User: The target is a MarR family transcriptional regulator from Bacillota, possibly just one domain of it: MDINKEIKETEQLFLELFPLYYHKFGAIFREDDGLPMRCTKNQKRAILLIAKGNDVTSSELGRCLDMRKGSLTSLLDSLEEMGLVRRRPDDHDRRRTLLYLTADGKDYFAKMMKRHENMFTEIISTLSPEDIKRIRHGLRDVVDGLKKI

The starting design is a 92-residue minibinder: SEEEREFQSLINRLRKAADKVKNPKLKKFAHDTVDFFEFEFAEDPSQSDLEVLRSYAERMEKASGEDDEEGVNEVARAMIIYTLFHIFGNQL

The predicted pose of the binder on its target:
Amino acid sequence: MDINKEIKETEQLFLELFPLYYHKFGAIFREDDGLPMRCTKNQKRAILLIAKGNDVTSSELGRCLDMRKGSLTSLLDSLEEMGLVRRRPDDHDRRRTLLYLTADGKDYFAKMMKRHENMFTEIISTLSPEDIKRIRHGLRDVVDGLKKI
Amino acid sequence: SEEEREFQSLINRLRKAADKVKNPKLKKFAHDTVDFFEFEFAEDPSQSDLEVLRSYAERMEKASGEDDEEGVNEVARAMIIYTLFHIFGNQL
Repeated sequence: MDINKEIKETEQLFLELFPLYYHKFGAIFREDDGLPMRCTKNQKRAILLIAKGNDVTSSELGRCLDMRKGSLTSLLDSLEEMGLVRRRPDDHDRRRTLLYLTADGKDYFAKMMKRHENMFTEIISTLSPEDIKRIRHGLRDVVDGLKKI
Repeated sequence: SEEEREFQSLINRLRKAADKVKNPKLKKFAHDTVDFFEFEFAEDPSQSDLEVLRSYAERMEKASGEDDEEGVNEVARAMIIYTLFHIFGNQL
């Protein structure tokens, strides 16, 4: 076995996986069918990050989204105007702006998650049961292998 | 915006270059890579993103025009790696 060839091929497969996933499953992120309103990709990512994070600041969100300050401000202004996000100064550090989802923002997030589940099922079901099992087993091996690192 | 227009023009150049790739598997990989990059950067491309994308477009055009499969693969890999740094480089 040429271990260097195995490592190179493994890296290539990892690099192939991400674009292929977005190609096959990208409609989940691009389309808004079944959601209460239209949101851009970055608006959806902001909602997800705020929903999953603890005491998320605007600067942290901007870093995670790789957005310039002006573009981030416009994003947050839009999300507030839509009633999905609120900004509040941190009482303990005025330089920090804390972000949280409103009730409507939490509802949007829940519907995004449900839509993801439904679309994933719809897409994967185009494969035979045998192919689904092969994919599941392959993914299990990748996950278990990466856990050893 | 002017940045968004240039971004789309460069993406279109990359797609045309990918269309010239003869190997069907590599052609698909190149197209999937361009789609992945576009998905991540189209909403608000920076000048730094545009500089990098200009380089990728020039390199892909050269490699595909010369039927240089390794060159095509190297550009696609670079684009994926740049995109992954964008996605994962700053975590909460």

Where do they meet?

Reply: Binder helices 2 and 4 lie against a helical stretch of the target, from Glu11 to His23, which includes the nonpolar Leu15, Phe18 and Pro19. The end of binder helix 2 and the following loop reach a polar region around target Lys41, Asn42, Arg45 and Arg68. Every structure and effect here is predicted, and none rests on a binding measurement.

User: Each step makes replacements in the best binder so far, the incumbent, and is compared with it. What happens with p.Phe36Tyr and p.Arg77Glu?

Reply: Binder Phe36 rests on target Phe18, Pro19 and Tyr22. Binder Arg77 forms a salt bridge with target Glu11, hydrogen-bonds to Gln12 and lies against Leu15. The pair is predicted to weaken binding, so the start remains the incumbent. No reliable pose emerges. A carboxylate facing Glu11 or a hydroxyl in a nonpolar spot could be responsible.

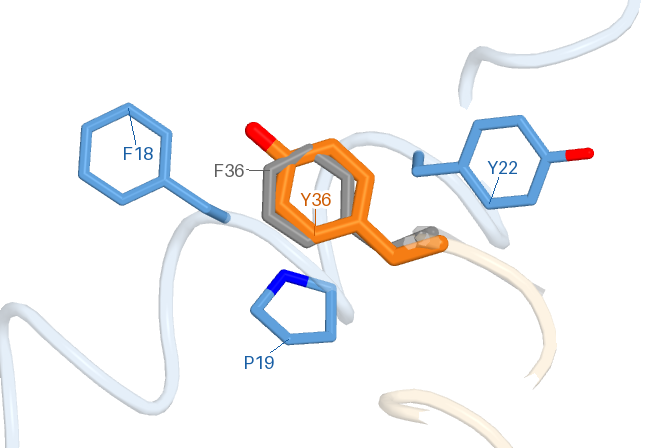
The replacement p.Phe36Tyr beside target Phe18, Pro19 and Tyr22, with the old side chain gray, the new one orange and target residues blue. Only one of the repeated predictions is pictured each time, with dashes for its possible hydrogen bonds; the discussion ignores those that don't recur across predictions.

User: What about p.Asp32Asn with p.Ile80Val?

Reply: In helix 2, Asp32 touches target His23; in helix 4, Ile80 covers target Leu15 and Pro19. This step is predicted to strengthen binding greatly, and both replacements are kept. Asn32 adds target Pro19, Val80 retains isoleucine's partners, and binder Arg77 now also packs against target Gln12. A neutral amide may suit the proline ring better than a charge does, though the smaller valine could matter as much.

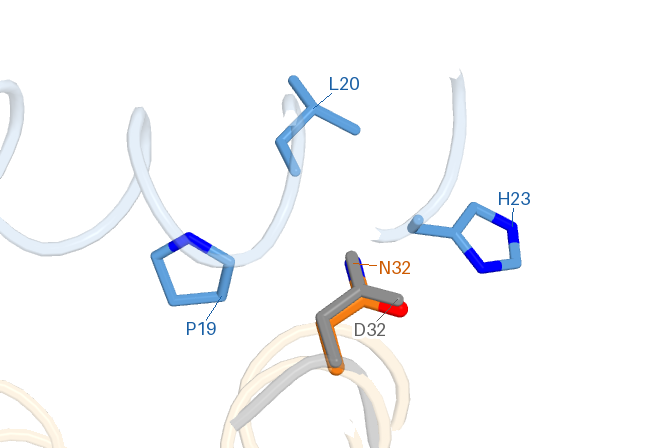
The replacement p.Asp32Asn with target Pro19, Leu20 and His23.

User: And p.Asp35Gln, p.Glu43Ser and p.Arg77Glu?

Reply: Binder Asp35 leans on target Tyr22, the loop residue Glu43 hydrogen-bonds to target Thr40 and the Asn42 backbone, and Arg77 still pairs with target Glu11. Together they are predicted to weaken binding sharply, and none is kept. The binder cannot be placed with confidence. Charge repulsion at 77 is again plausible, and serine may be too short to stand in for Glu43.

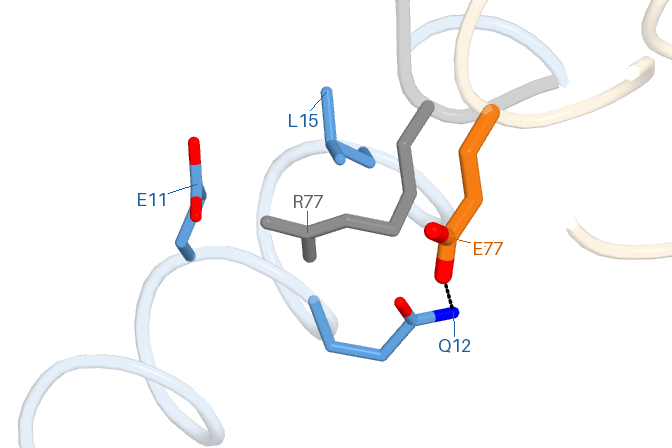
The replacement p.Arg77Glu with target Glu11, Gln12 and Leu15.

User: How do p.Phe39Glu and p.Asn90Trp fare?

Reply: Binder Phe39 nestles among target Tyr22, Phe29, Arg30 and Lys41, while Asn90, in the binder's tail, touches target Cys64. The step is predicted to weaken binding severely and is dropped. Its pose is too uncertain to read. Despite the basic residues nearby, glutamate probably cannot replace a ring's packing, and tryptophan may crowd the tail.

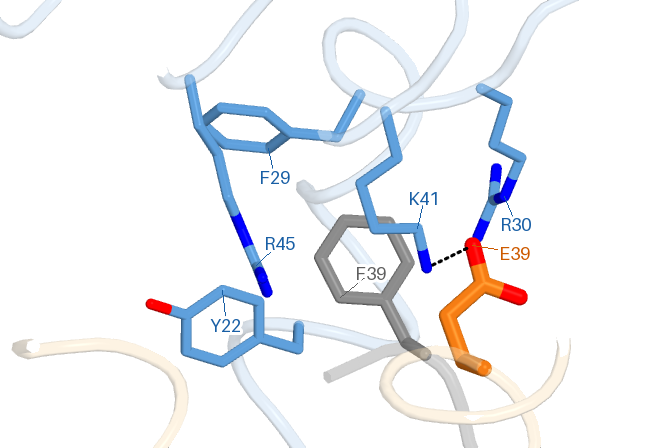
The replacement p.Phe39Glu among target Tyr22, Phe29, Arg30, Lys41 and Arg45.

User: What of p.Phe39Tyr with p.Glu51Lys?

Reply: Phe39 occupies that same niche, and Glu51, in binder helix 3, has no lasting contact with the target. This pair is predicted to strengthen binding and joins the incumbent. Tyr39 keeps the same neighbors and Lys51 gains none, so the contacts do not explain the gain. The niche does appear to accept a ring with a polar tip.

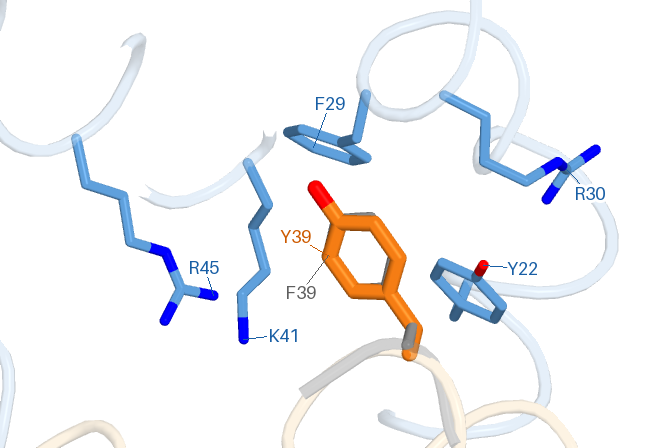
The replacement p.Phe39Tyr among target Tyr22, Phe29, Arg30, Lys41 and Arg45.

User: What do p.Asn32Tyr, p.Phe36Leu and p.Ala76Val do?

Reply: Asn32 touches target Pro19 and His23, Phe36 sits on target Phe18, Pro19 and Tyr22, and Ala76, in helix 4, has no steady partner on the target. They are predicted to strengthen binding, and all three carry forward. Tyr32 extends to target Leu20, Leu36 retains phenylalanine's partners, and Val76 stays clear of the target. Binder Phe29 and Thr33 also settle onto target Pro19. Fuller cover of that proline is a likely reason, though no single replacement can be credited.

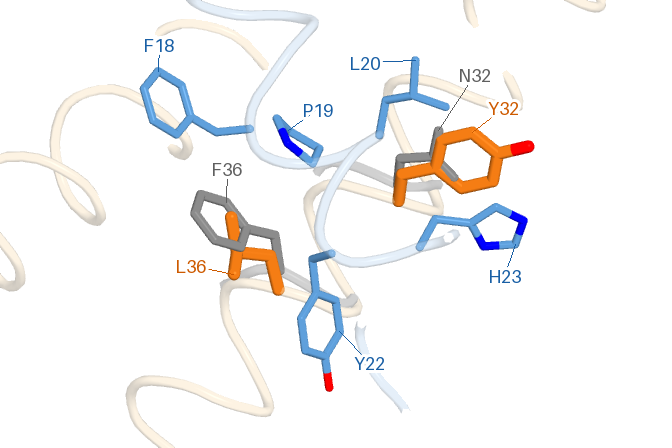
The replacements p.Phe36Leu and p.Asn32Tyr with target Phe18, Pro19, Leu20, Tyr22 and His23.

User: How about p.Tyr32Lys, p.Asp44Glu and p.Leu84Met?

Reply: Tyr32 spans target Pro19, Leu20 and His23. The loop residue Asp44 makes a salt bridge with target Arg68 and a hydrogen bond with Ser71, and Leu84, in helix 4, meets target Phe18. The combination is predicted to weaken binding greatly, so the incumbent stands. Lys32 and Met84 keep the old partners, but Glu44 holds only Ser71, and binder Phe29 leaves target Pro19. The longer acid may be poorly placed for Arg68.

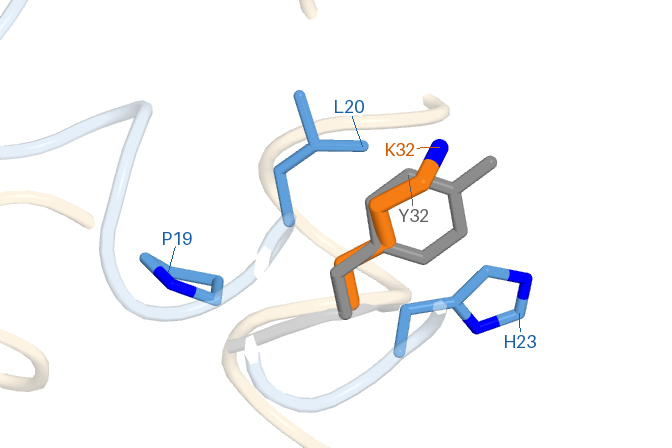
The replacement p.Tyr32Lys with target Pro19, Leu20 and His23.

User: What comes of p.Lys20Arg, p.Phe29Tyr and p.Tyr32Asp?

Reply: Lys20, in binder helix 1, makes no steady target contact. Binder Phe29 covers target Leu15, Glu16 and Pro19, next to the patch under Tyr32. The step is predicted to weaken binding and is set aside. Arg20 finds no partner, Tyr29 loses Pro19, and Asp32 hydrogen-bonds to His23 but gives up Leu20. Binder Lys28 also approaches the like-charged target Lys24. The new hydrogen bond seemingly cannot offset these costs.

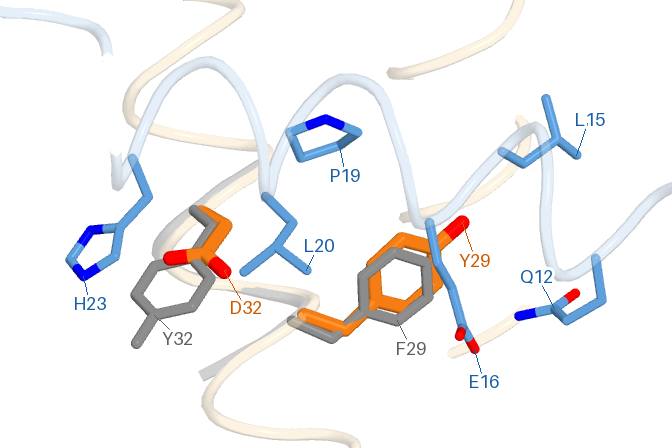
The replacements p.Phe29Tyr and p.Tyr32Asp with target Gln12, Leu15, Glu16, Pro19, Leu20 and His23.

User: And p.Tyr32Asn with p.Asn73Tyr?

Reply: Tyr32 reaches across to target Leu20, and Asn73, in helix 4, hydrogen-bonds to target Gln12. These replacements are predicted to weaken binding; neither stays. Asn32 falls short of Leu20, and Tyr73 merely rests on Gln12. Binder Arg77 loses its hydrogen bond to Gln12, Val80 leaves target Pro19, and Ile81 leaves target Leu15. The bulky ring may be nudging helix 4 away.

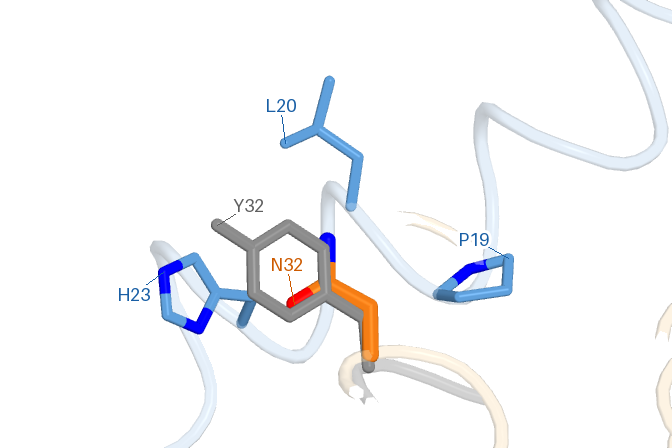
The replacement p.Tyr32Asn with target Pro19, Leu20 and His23.

User: What happens with p.Glu43Asp and p.Leu92Glu?

Reply: In this incumbent Glu43 lies against target Asn42, and the binder's terminal Leu92 tucks against target Leu49, Glu60 and Cys64. The pair is predicted to weaken binding markedly and is discarded. Asp43 only grazes Asn42, and Glu92 has no stable contact. Binder Phe88 leaves target Phe18 and Asn90 shifts from target Cys64 to Asp66, although binder Glu40 gains a salt bridge with target Lys41. An acid is probably unwelcome beside Leu49 and Glu60, loosening the tail.

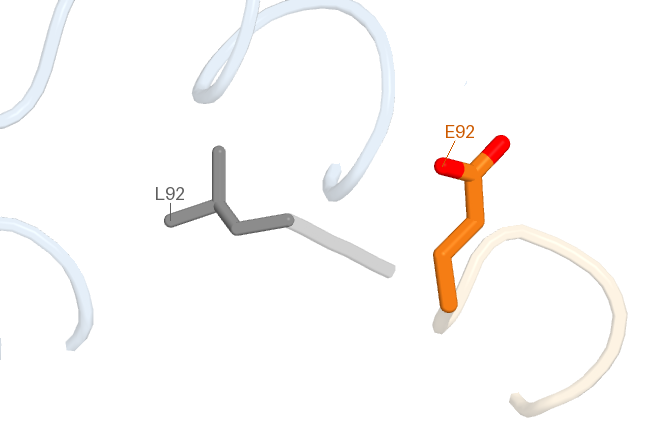
The replacement p.Leu92Glu, with the old binder laid onto the new pose and no target residue close enough to draw.

User: What about p.Phe29Gln and p.Leu92Val?

Reply: Binder Phe29 covers target Leu15, Glu16 and Pro19, while Leu92 holds the tail near target Leu49. This step is predicted to weaken binding, leaving the incumbent in place. Gln29 just brushes Glu16 and Val92 disengages. Binder Thr33 leaves target Pro19, and Asn73 and Arg77 lose their hydrogen bonds to target Gln12. Glutamine likely offers too little nonpolar surface, and valine may lack leucine's shape.

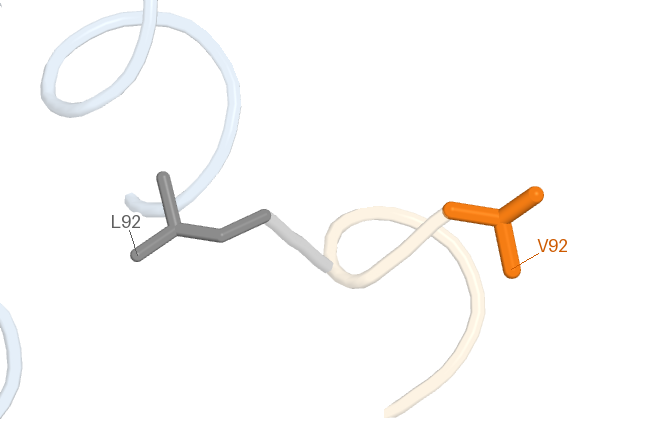
The replacement p.Leu92Val, with the old binder overlaid on the new pose and no target residue near enough to show.

User: How do p.Leu36Val and p.Asp44Glu turn out?

Reply: Leu36 sits on target Phe18, Pro19 and Tyr22, and Asp44 links target Arg68 and Ser71. They are predicted to weaken binding by a wide margin and are not retained. Val36 misses Pro19, and Glu44 again keeps Ser71 without the salt bridge. Binder Asp35, Phe88 and Asn90 lose contacts, while Tyr39, Glu40 and Thr83 gain some. Valine seems too short, and the repeated loss of Arg68 suggests that aspartate's length matters.

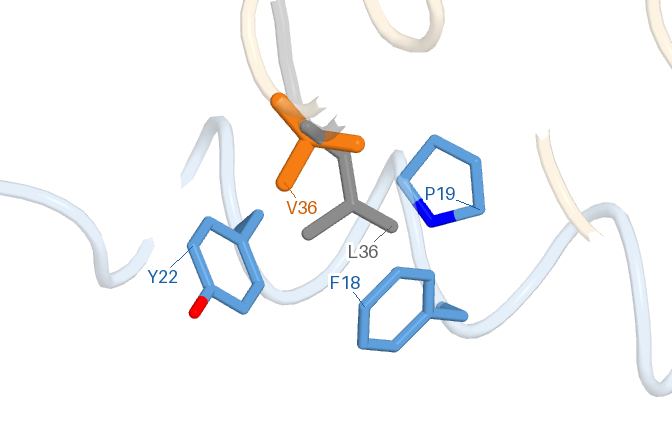
The replacement p.Leu36Val with target Phe18, Pro19 and Tyr22.

User: And p.Tyr32His, p.Glu43Asp and p.Val80Leu?

Reply: Tyr32 covers target Pro19, Leu20 and His23, Glu43 meets target Asn42, and Val80 touches target Leu15 and Pro19. The trio is predicted to weaken binding substantially, so the incumbent holds. His32 misses Leu20, Asp43 only skims target Thr40 and Lys41, and Leu80 keeps valine's partners. Binder Phe29, Thr33 and Asp35 each lose some packing. Shorter reach at 32 and 43, or extra bulk at 80, may unseat helix 2.

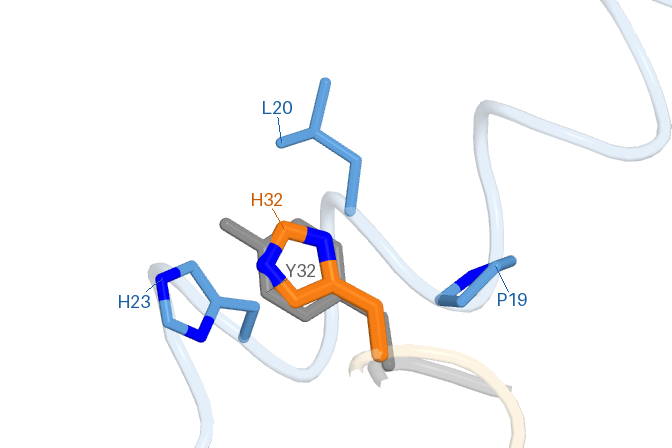
The replacement p.Tyr32His with target Pro19, Leu20 and His23.

User: What of p.Phe29Lys with p.Glu43Gln?

Reply: Binder Phe29 lies over target Leu15, Glu16 and Pro19, and Glu43 against target Asn42. This pair is predicted to weaken binding heavily and is left behind. No dependable pose results. Lysine may cover the nonpolar patch poorly despite the nearby Glu16, and glutamine removes a negative charge near target Lys41.

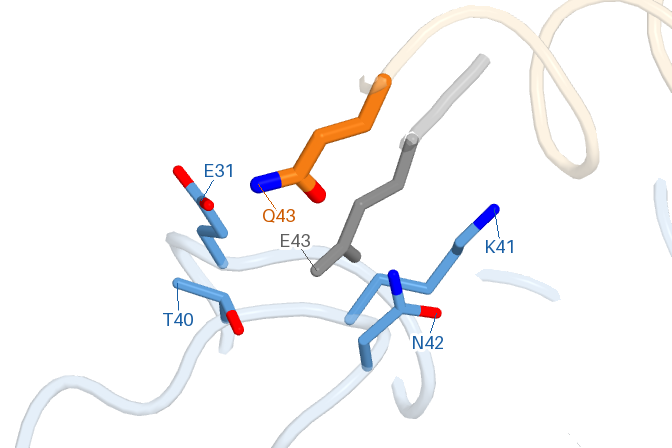
The replacement p.Glu43Gln with target Glu31, Thr40, Lys41 and Asn42.

User: What do p.Glu40Trp, p.Gln91Tyr and p.Leu92Ile do?

Reply: Binder Glu40 forms a salt bridge with target Arg45 and a backbone hydrogen bond with Lys41. Gln91 scarcely meets target Cys64, and Leu92 contacts Leu49, Glu60 and Cys64. The step is predicted to weaken binding and is not adopted. Trp40 lies against Lys41 and Arg45 without those polar bonds. Tyr91 rests on Cys64, but Ile92 detaches and binder Phe88 leaves target Phe18. The added rings apparently do not repay these losses.

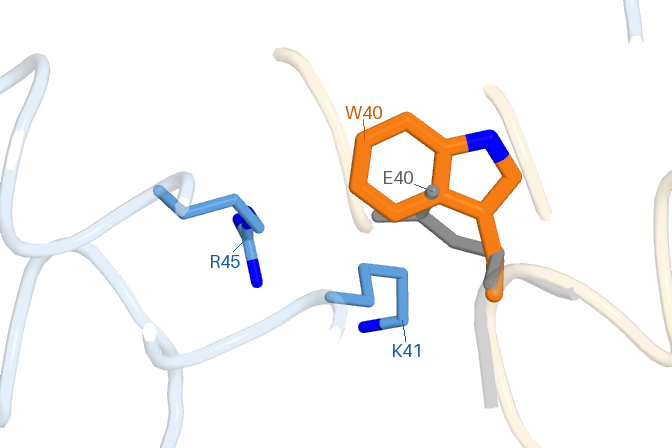
The replacement p.Glu40Trp with target Lys41 and Arg45.

User: Which design is best overall?

Reply: It is the incumbent from step six, carrying p.Asp32Tyr, p.Phe36Leu, p.Phe39Tyr, p.Glu51Lys, p.Ala76Val and p.Ile80Val. Together these are predicted to strengthen binding greatly over the start, with a confidently modelled interface: SEEEREFQSLINRLRKAADKVKNPKLKKFAHYTVDLFEYEFAEDPSQSDLKVLRSYAERMEKASGEDDEEGVNEVVRAMVIYTLFHIFGNQL

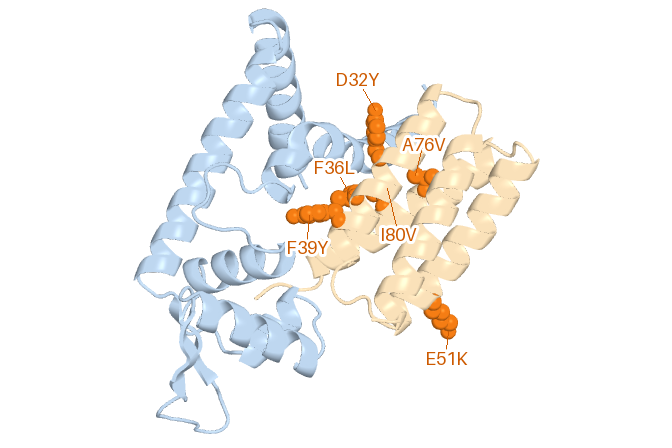
The whole final complex, with the target pale blue, the binder pale orange and side chains that differ from the start as orange spheres.

User: So what does this target want from a binder?

Reply: Replacements always come in groups here, so preferences at single positions are inferences. The predictions favor close packing over target Leu15, Phe18, Pro19 and Leu20, supplied by binder Phe29, Tyr32, Leu36 and Val80 with Ile81, Leu84 and Phe88 alongside. They also favor an aromatic ring at binder position 39, against target Tyr22 and Phe29, and leucine at 92, where glutamate, valine and isoleucine all lose contact.

Around that packing, they favor binder Arg77 facing target Glu11, Asn73 facing Gln12, Glu40 facing Arg45, Glu43 beside Asn42, and Asp44 facing Arg68 and Ser71. They argue against an acid at 39, 77 or 92, added polarity at 29 or 36, and large rings in place of the polar bonds at 40 and 73. Even exchanging aspartate and glutamate at 43 or 44 looks best avoided, since length seems to matter as well as charge.